# A Nanobody Against a Bro-N Domain Protein

A tryptophan near the start of the target's chain offers a binder two kinds of contact: a broad aromatic ring to lean on and a loop backbone available for hydrogen bonds. It belongs to a Bro-N domain-containing protein from Microbacteriaceae, and the sequence used here may cover just one domain. Every structure and every shift in binding described below was computed, not measured.

Target sequence: MWPAWFPASCPPTDAVPASGVFYRLAANNPPVEEDFRSWMEEEMLGLRRRTWSVGRDCQASACSVFDDEAEVLRLREASGATRSRSVVSGDITGSGVMKHTPSGRNASHHSWWRPLNDTAWTRFA

Starting nanobody (VHH): QVQLQESGGGLVQAGGSLRLSCAVSGINVNSLMTYWYRQAPGKQRELVAIIGIFGGTSYADSAKGRFTISRDNTKNTVYLQMDNLKPEDTAVYYCNAKNIFGHYWGQGTQVTVSS

Structure prediction before any mutation:
Amino acid sequence: MWPAWFPASCPPTDAVPASGVFYRLAANNPPVEEDFRSWMEEEMLGLRRRTWSVGRDCQASACSVFDDEAEVLRLREASGATRSRSVVSGDITGSGVMKHTPSGRNASHHSWWRPLNDTAWTRFA
Amino acid sequence: QVQLQESGGGLVQAGGSLRLSCAVSGINVNSLMTYWYRQAPGKQRELVAIIGIFGGTSYADSAKGRFTISRDNTKNTVYLQMDNLKPEDTAVYYCNAKNIFGHYWGQGTQVTVSS
């Protein structure tokens, strides 16, 4: 069910079934599956340098999503690299598990662990 | 076929140093994320250090300042340099690597630090 590269004990046992509408920045409009890669995937595929602290492998294996559109708009405007991206939203209900994982300025951040062959990404627009 | 083989373990006095090696065959080491884990008797396996595809490194708090992970692409080998060793560093040390296809594990090498 889960991708083979997920770390041991991942997703965490306190994650809940994924449900609800979430927001994300996408490089493509309409979005493509590659817009939903985790930090772990980007690093492993040699696509983008990503670093995280020891102990964060499981969270780095999740797709980052946000429940607050205004937060995502702020993130888009925070960097020249992200200003051309689209804010997209979609209902992730029924696909994998999630956990609220807020940090710093990102109070609405959730970690969404996508199952192998997830199709909920196709609901994002 | 991807294989990982650890070496460099042994018995060392407290305050001493060891360098562990993880020799990789069957794939270029620069296409893998590589991890050092350790497991002491009666304890859970714990992550010690990571080196990413782009060479970025991360360390557990217990290892920071004493251990250094590095990679030599010409020898297709990842190293863990361990300095200022303490008896609590006594464990079997495991090399683990991964890519999008899954995980690869070495068999482990014993490190014993005597007082």

Residues are numbered sequentially along each chain, not by an antibody scheme. In the starting model, the nanobody's third binding loop, CDR3, met that tryptophan, target Trp5. CDR1 lay against the target's helix at Met40, Glu43 and Met44 and also reached its Asp57. CDR2 followed the target from that helix into the loop running from Gly46 to Val54. Each variant was compared with the parent sequence, meaning the best design up to that point.

## CDR1 and CDR2 along the target's helices and loop

Tyr35→Thr in CDR1, with Gly55→Ser and Tyr59→Pro in CDR2, greatly reduced predicted binding. Binder Tyr35 had rested against target Asp57 and hydrogen-bonded to it, while the other two positions only grazed the target. Threonine may be too short to reach the aspartate, and proline may strain the backbone, but the variant could not be placed reliably enough to tell.

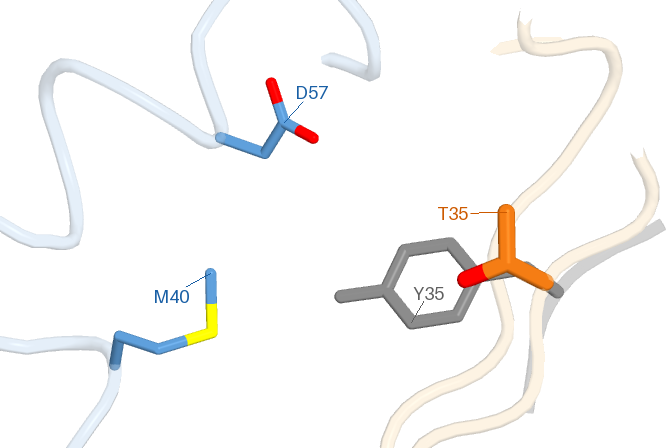
Binder Tyr35→Thr beside target Met40 and Asp57, with the old side chain in gray, the new one in orange and target residues in blue. Dashes in these pictures mark polar contacts in a single prediction; the text goes by what most predictions agree on, which may be fewer bonds.

The combination of Phe54→Tyr and Gly56→Pro in CDR2 with Phe101→Ile in CDR3 was also predicted to bind far worse. Binder Phe54 had nestled among target Glu43, Gly46, Arg48 and Arg49, with backbone hydrogen bonds to Glu43 and Arg49. No dependable complex emerged. The added hydroxyl or the rigid proline could have disturbed this turn.

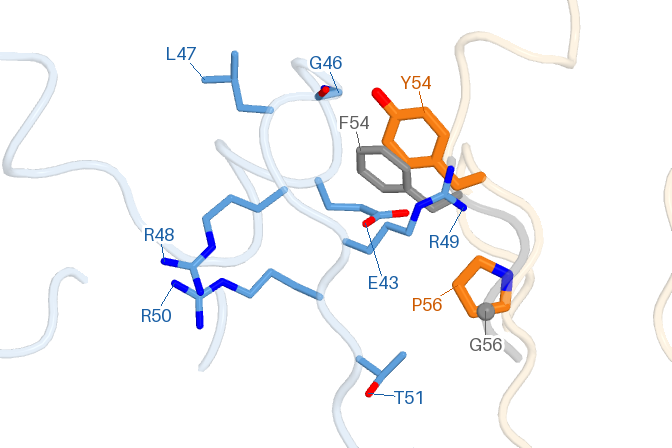
Binder Phe54→Tyr and Gly56→Pro near target Glu43 and the loop from Gly46 to Thr51.

On its own, Ser58→Asn in CDR2 made the modelled interaction much weaker. The serine had hydrogen-bonded to the backbone of target Trp52. Asparagine can form such bonds too, and with the variant's position uncertain, the contacts did not explain the loss.

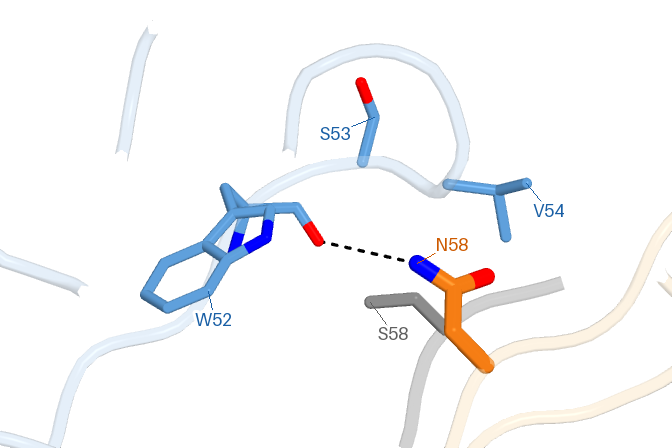
Binder Ser58→Asn beside target Trp52, Ser53 and Val54.

A variant spanning all three loops, with Ser31→Leu, Phe54→Met and Lys98→Thr, was predicted to diminish binding sharply. Binder Ser31 had only brushed target Met44, but binder Lys98 had stretched along target Met40 and Met44 and bonded to the backbone of Trp5. Losing that reach, or the ring at binder position 54, could account for the lack of a well-defined complex.

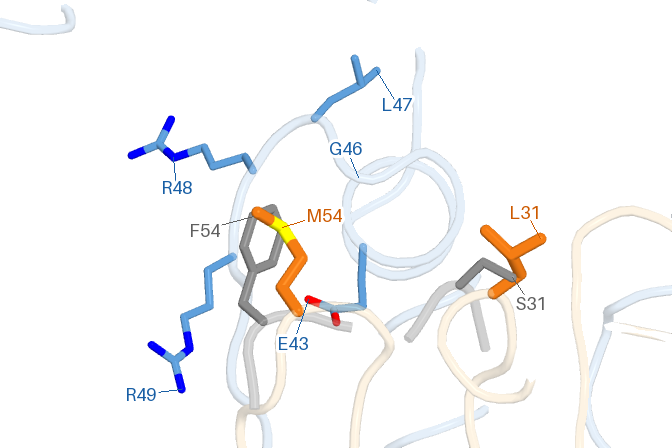
Binder Phe54→Met and Ser31→Leu, shown with target Glu43 and Gly46 through Arg49.

## CDR3 at the target's Trp5

Together, Lys98→Ile, Ile100→Phe and His103→Ile were predicted to be very harmful. All three original CDR3 residues had contacted target Trp5, with the lysine bonding to its backbone and the histidine to the backbones of Trp5 and Phe6. The variant had no trustworthy placement. Its nonpolar side chains could not supply those bonds, which suggests that this patch needs more than hydrophobic contact.

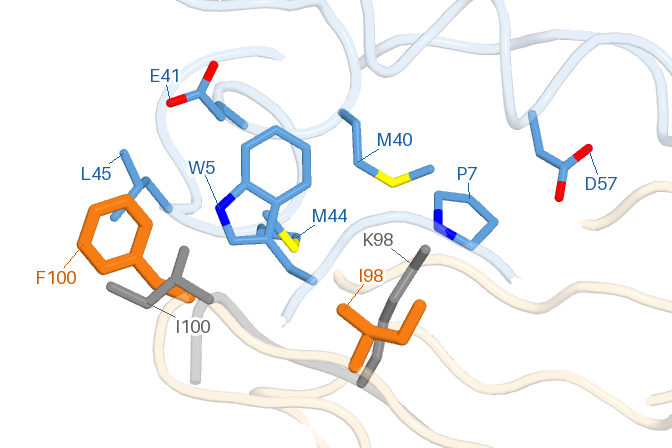
Binder Lys98→Ile and Ile100→Phe near target Trp5, Pro7, Met40, Met44 and Leu45.

## CDR2 between the target's Glu43 and Val54

The single substitution Phe54→Leu strongly reduced predicted binding and left the nanobody's position unresolved. Leucine is still hydrophobic, so the likely loss was the size and flat shape of the ring, which suited the surface formed by target Gly46, Arg48 and Arg49.

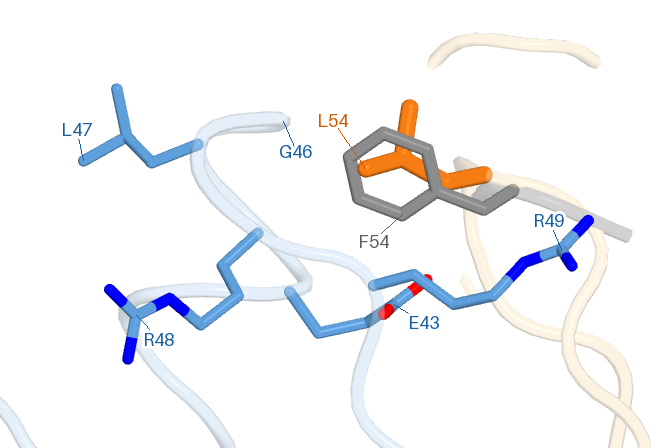
Binder Phe54→Leu against target Glu43, Gly46, Arg48 and Arg49.

With Tyr35→Glu, Phe54→Val and Phe101→His, the modelled interaction again became far weaker. There was no reliable structure to inspect. Valine removed the ring from the target's loop, and glutamate would bring a negative charge toward target Asp57, so either could have contributed.

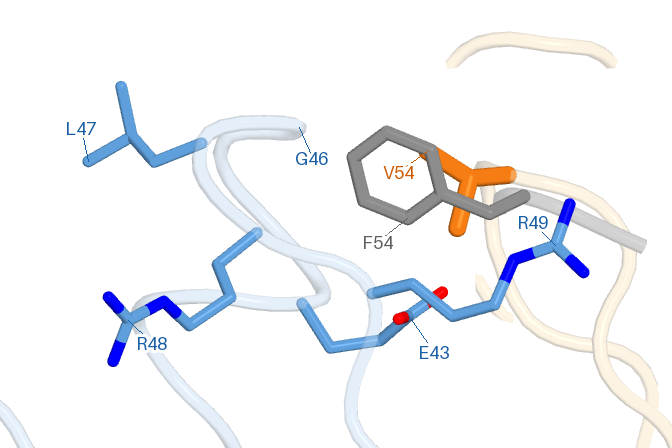
Binder Phe54→Val facing target Glu43 and Gly46 through Arg49.

Ile53→Val in CDR2 improved predicted binding and was carried into the parent sequence. Like isoleucine, valine made a backbone hydrogen bond to target Glu43 and sat against Glu43 and Met44. The smaller branched side chain may fit the end of the helix more comfortably, though the unchanged contacts offered no direct explanation.

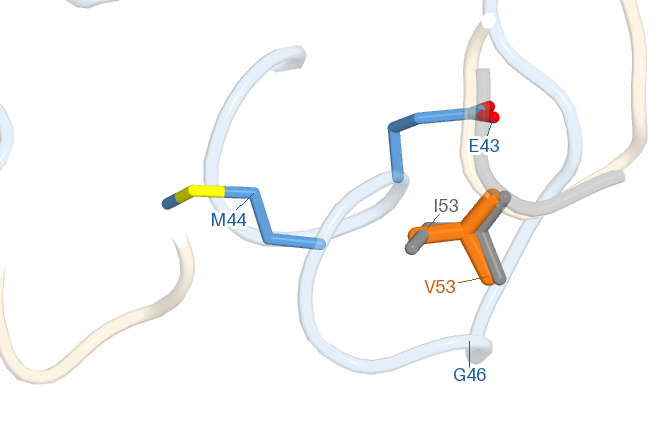
Binder Ile53→Val beside target Glu43, Met44 and Gly46.

Repeated on this new parent sequence, Ser58→Asn was predicted to bind much worse. This time the complex could be modelled: asparagine kept the bond to the backbone of target Trp52 and added contact with target Val54. Nothing in those contacts accounted for the penalty.

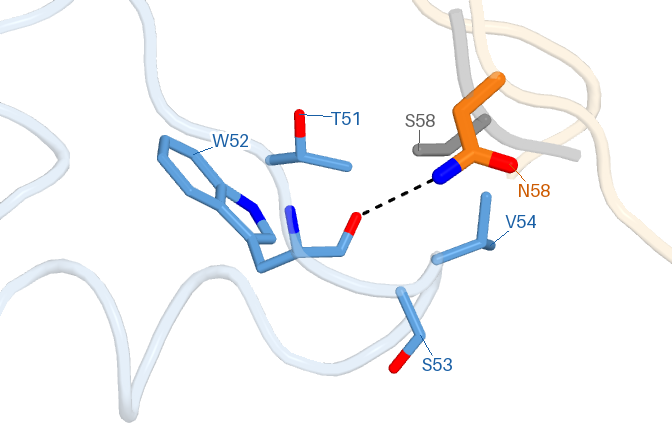
Binder Ser58→Asn alongside target Thr51 through Val54.

## CDR3 and CDR2 across the site

Lys98→Tyr, Ile100→Val and His103→Trp weakened the modelled interaction severely. In the parent sequence, these CDR3 residues had bonded to the backbone of target Trp5 and Phe6 and touched Met40, Met44 and Leu45. The bulky new rings may have crowded that space, although the variant gave no credible arrangement in which to check.

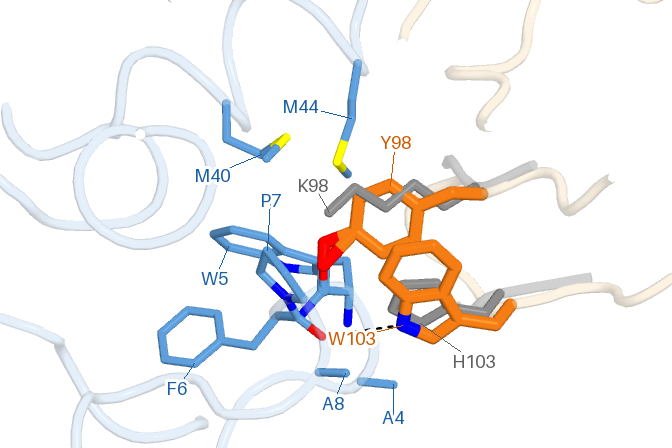
Binder Lys98→Tyr and His103→Trp near target Ala4 through Ala8, Met40 and Met44.

Predicted binding fell with Ile50→Val in CDR2 plus Phe101→Tyr and His103→Phe in CDR3. Binder Val50 kept only a glancing contact with target Val54, and binder position 101 stayed at the fringe near target Ala4. The new phenylalanine lay against target Trp5, Phe6 and Pro7 but lacked histidine's hydrogen bonds. Its wider contact apparently did not repay the losses.

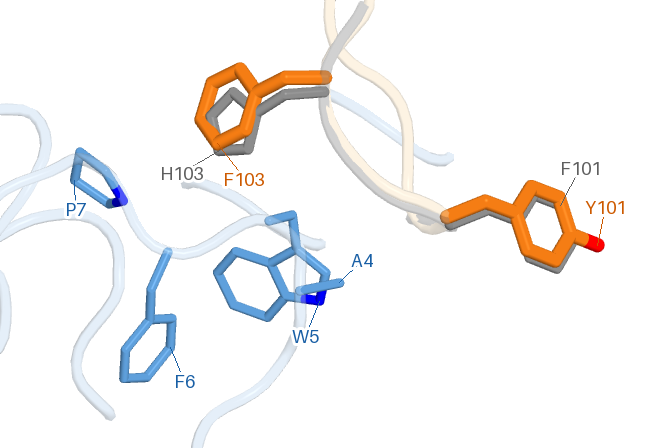
Binder His103→Phe and Phe101→Tyr beside target Ala4, Trp5, Phe6 and Pro7.

A variant carrying Phe54→Leu, Tyr59→Trp and Lys98→Arg was predicted to be very harmful to binding. Binder Leu54 preserved the backbone hydrogen bonds but no longer pressed against target Glu43, and binder Trp59 remained peripheral. Arginine traded lysine's contacts for contact with target Pro7 and a salt bridge to Asp57. Leucine is a plausible culprit, given its earlier effect alone, but this variant did not separate the three.

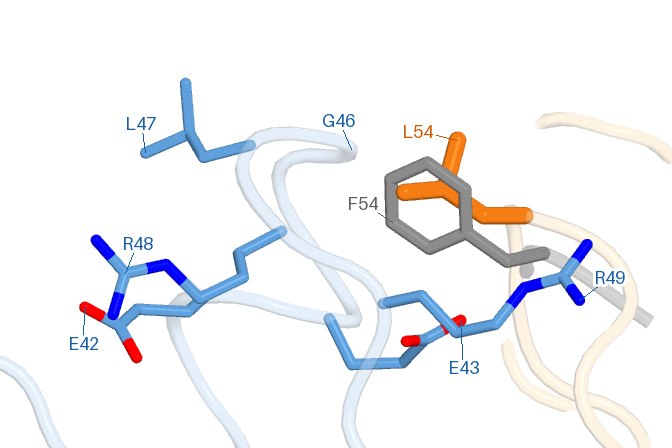
Binder Phe54→Leu with target Glu42, Glu43 and Gly46 through Arg49.

Combining Ser58→Asn, Lys98→Arg and His103→Asn was predicted to boost binding, and all three entered the parent sequence. Binder Arg98 lay against target Trp5 and Pro7 while pairing its positive charge with Asp57. Binder Asn103, whose amide can both donate and accept hydrogen bonds, engaged the backbone of target Ala4 and Phe6, where histidine had engaged Trp5 and Phe6. The nanobody's framework Leu47 also gained contact with target Asp57.

Binder Asn58 kept the bond to target Trp52. Since it had twice been predicted to be harmful alone, the CDR3 substitutions may have outweighed its cost or changed how it fitted.

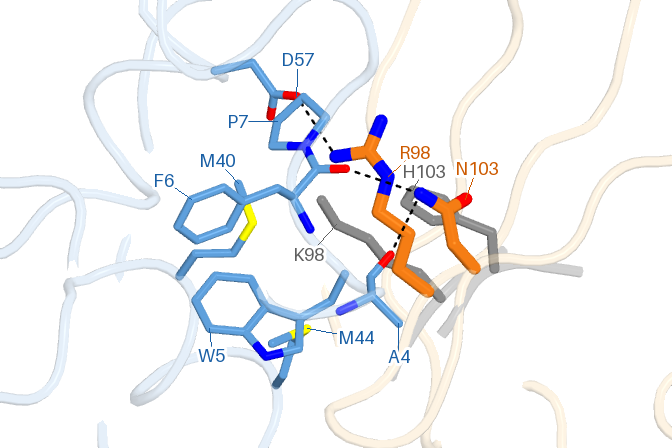
Binder Lys98→Arg and His103→Asn among target Ala4, Trp5, Phe6, Pro7 and Asp57.

## Around the target's Glu43 and Met44

Tyr35→Gln, Val53→Lys and Asn58→Ile cut predicted binding steeply, and the complex could not be modelled with confidence. The variant removed the tyrosine at target Asp57, put a long charged chain where valine had met target Glu43 and Met44, and left no polar side chain to bond with target Trp52. Any attraction between lysine and the glutamate seems to have been insufficient.

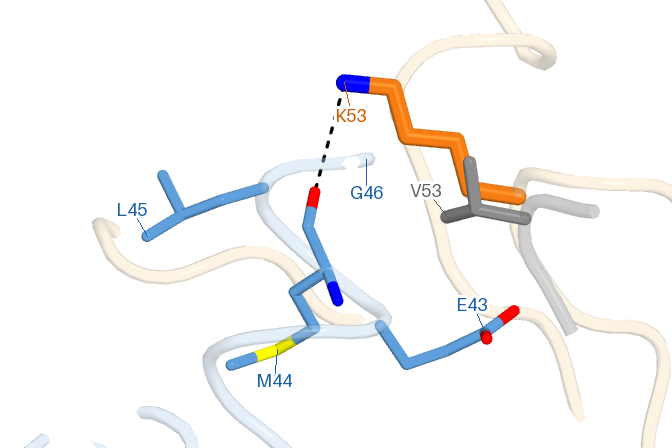
Binder Val53→Lys near target Glu43, Met44, Leu45 and Gly46.

The nanobody was also predicted to bind far worse with Ser31→His, Gly52→Glu and Phe54→Lys. Binder Gly52 had sat just within reach of target Glu43, and binder Phe54 against target Arg48 and Arg49. Each new charge would therefore face a like charge, though repulsion remains an inference without a settled structure.

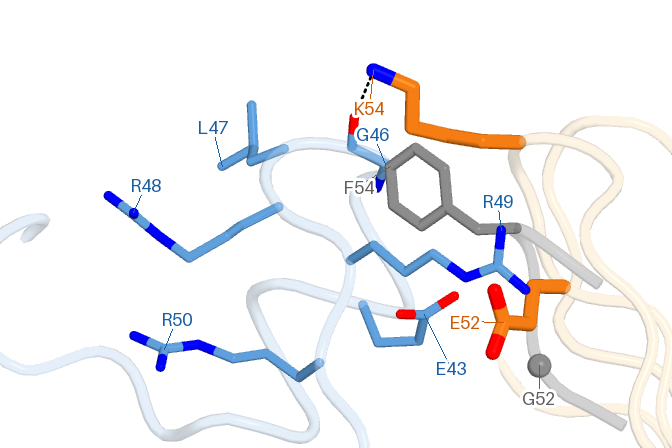
Binder Phe54→Lys and Gly52→Glu near target Glu43, Arg48, Arg49 and Arg50.

With Met33→Ile in CDR1, Tyr59→Val in CDR2 and Phe101→His in CDR3, the modelled interaction grew stronger, and this variant became the parent sequence. Binder Ile33 touched target Glu43, Met44 and Trp52, as methionine had, while the other two positions stayed marginal. The nanobody's framework Ala60 gained contact with target Val54. A less flexible side chain at position 33 or a smaller one at 59 may have helped the surfaces settle, but neither was tested alone.

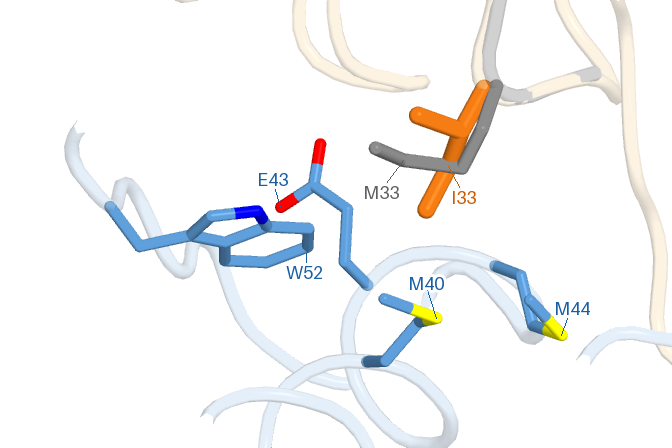
Binder Met33→Ile among target Met40, Glu43, Met44 and Trp52.

Ile33→Val, Gly52→Thr and Asn58→Thr were together predicted to diminish binding. Binder Thr52 gained a hydrogen bond to target Glu43 and contact with Trp52, and binder Thr58 still bonded to that tryptophan's backbone, though it no longer leaned on the residue. The shorter binder Val33 lost target Glu43 and only skimmed Met44 and Trp52. Elsewhere, binder Phe54 reached target Leu47, and binder Ile100 exchanged target Met44 for Glu41. Looser packing around the methionine and tryptophan may have cost more than the new bond supplied.

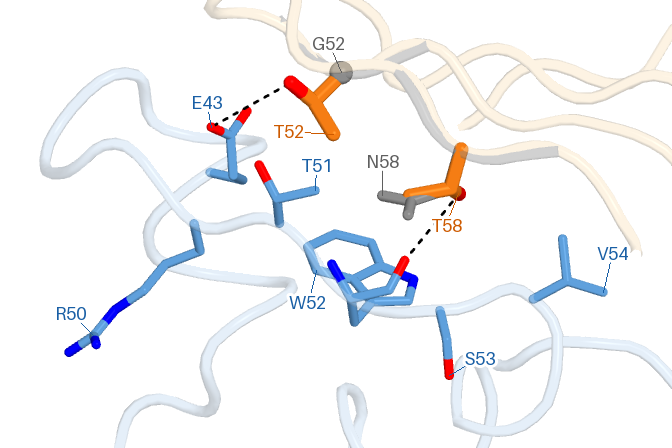
Binder Asn58→Thr and Gly52→Thr beside target Glu43 and Arg50 through Val54.

## Between the target's Trp5 and Asp57

Tyr35→His, Arg98→Lys and Ile100→Lys greatly reduced predicted binding. Histidine preserved tyrosine's contacts with target Asp57, which binder Ile50 now touched as well. Binder Lys98 regained the bond to the backbone of target Trp5 but gave up the salt bridge and the contact with Pro7. Binder Lys100 kept target Leu45 while losing Trp5 and Met44. The missing charge pair and the thinner hydrophobic contact are both plausible causes.

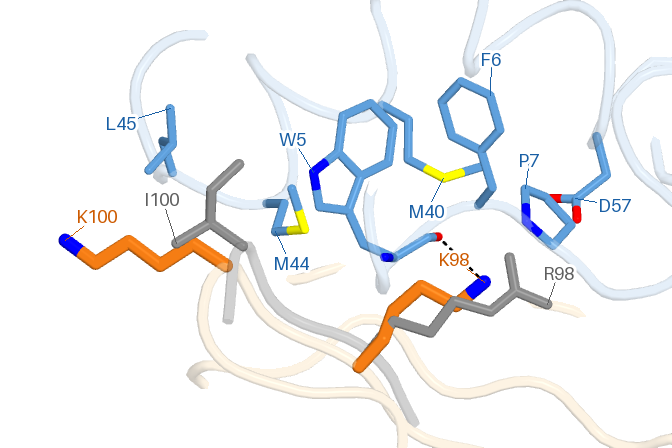
Binder Arg98→Lys and Ile100→Lys near target Trp5, Pro7, Met44, Leu45 and Asp57.

## The whole interface

The best design carried Met33→Ile, Ile53→Val, Ser58→Asn, Tyr59→Val, Lys98→Arg, Phe101→His and His103→Asn. It was predicted to bind far better than the starting nanobody, and its interface was modelled with confidence.

Final sequence: QVQLQESGGGLVQAGGSLRLSCAVSGINVNSLITYWYRQAPGKQRELVAIIGVFGGTNVADSAKGRFTISRDNTKNTVYLQMDNLKPEDTAVYYCNARNIHGNYWGQGTQVTVSS

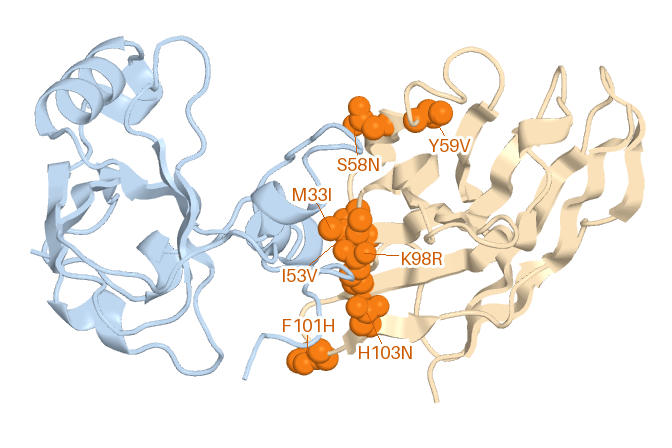
The final complex, with the target in pale blue, the binder in pale orange and side chains that differ from the start as orange spheres.

The predictions favored a binder that covers the target's helix and adjoining loop with closely fitted hydrophobic side chains: isoleucine at binder position 33, valine at 53 and phenylalanine at 54. The last two preferences were supported by single substitutions. Around target Trp5 and Asp57, the favored combination was binder Tyr35 and Arg98 to engage the aspartate, Ile100 to span the tryptophan and helix, and a hydrogen-bonding side chain such as Asn103 for the loop backbone. Binder position 58 bonded to the backbone of target Trp52, but asparagine there was favored only alongside Arg98 and Asn103.

The predictions argued against replacing binder Phe54, even with leucine. Less directly, because the substitutions came in groups, they also disfavored replacing Tyr35, shortening Ile33 or Ile50, placing like charges opposite the target's, putting a charge at binder position 100, and filling positions 98 and 103 with nonpolar or bulky aromatic side chains.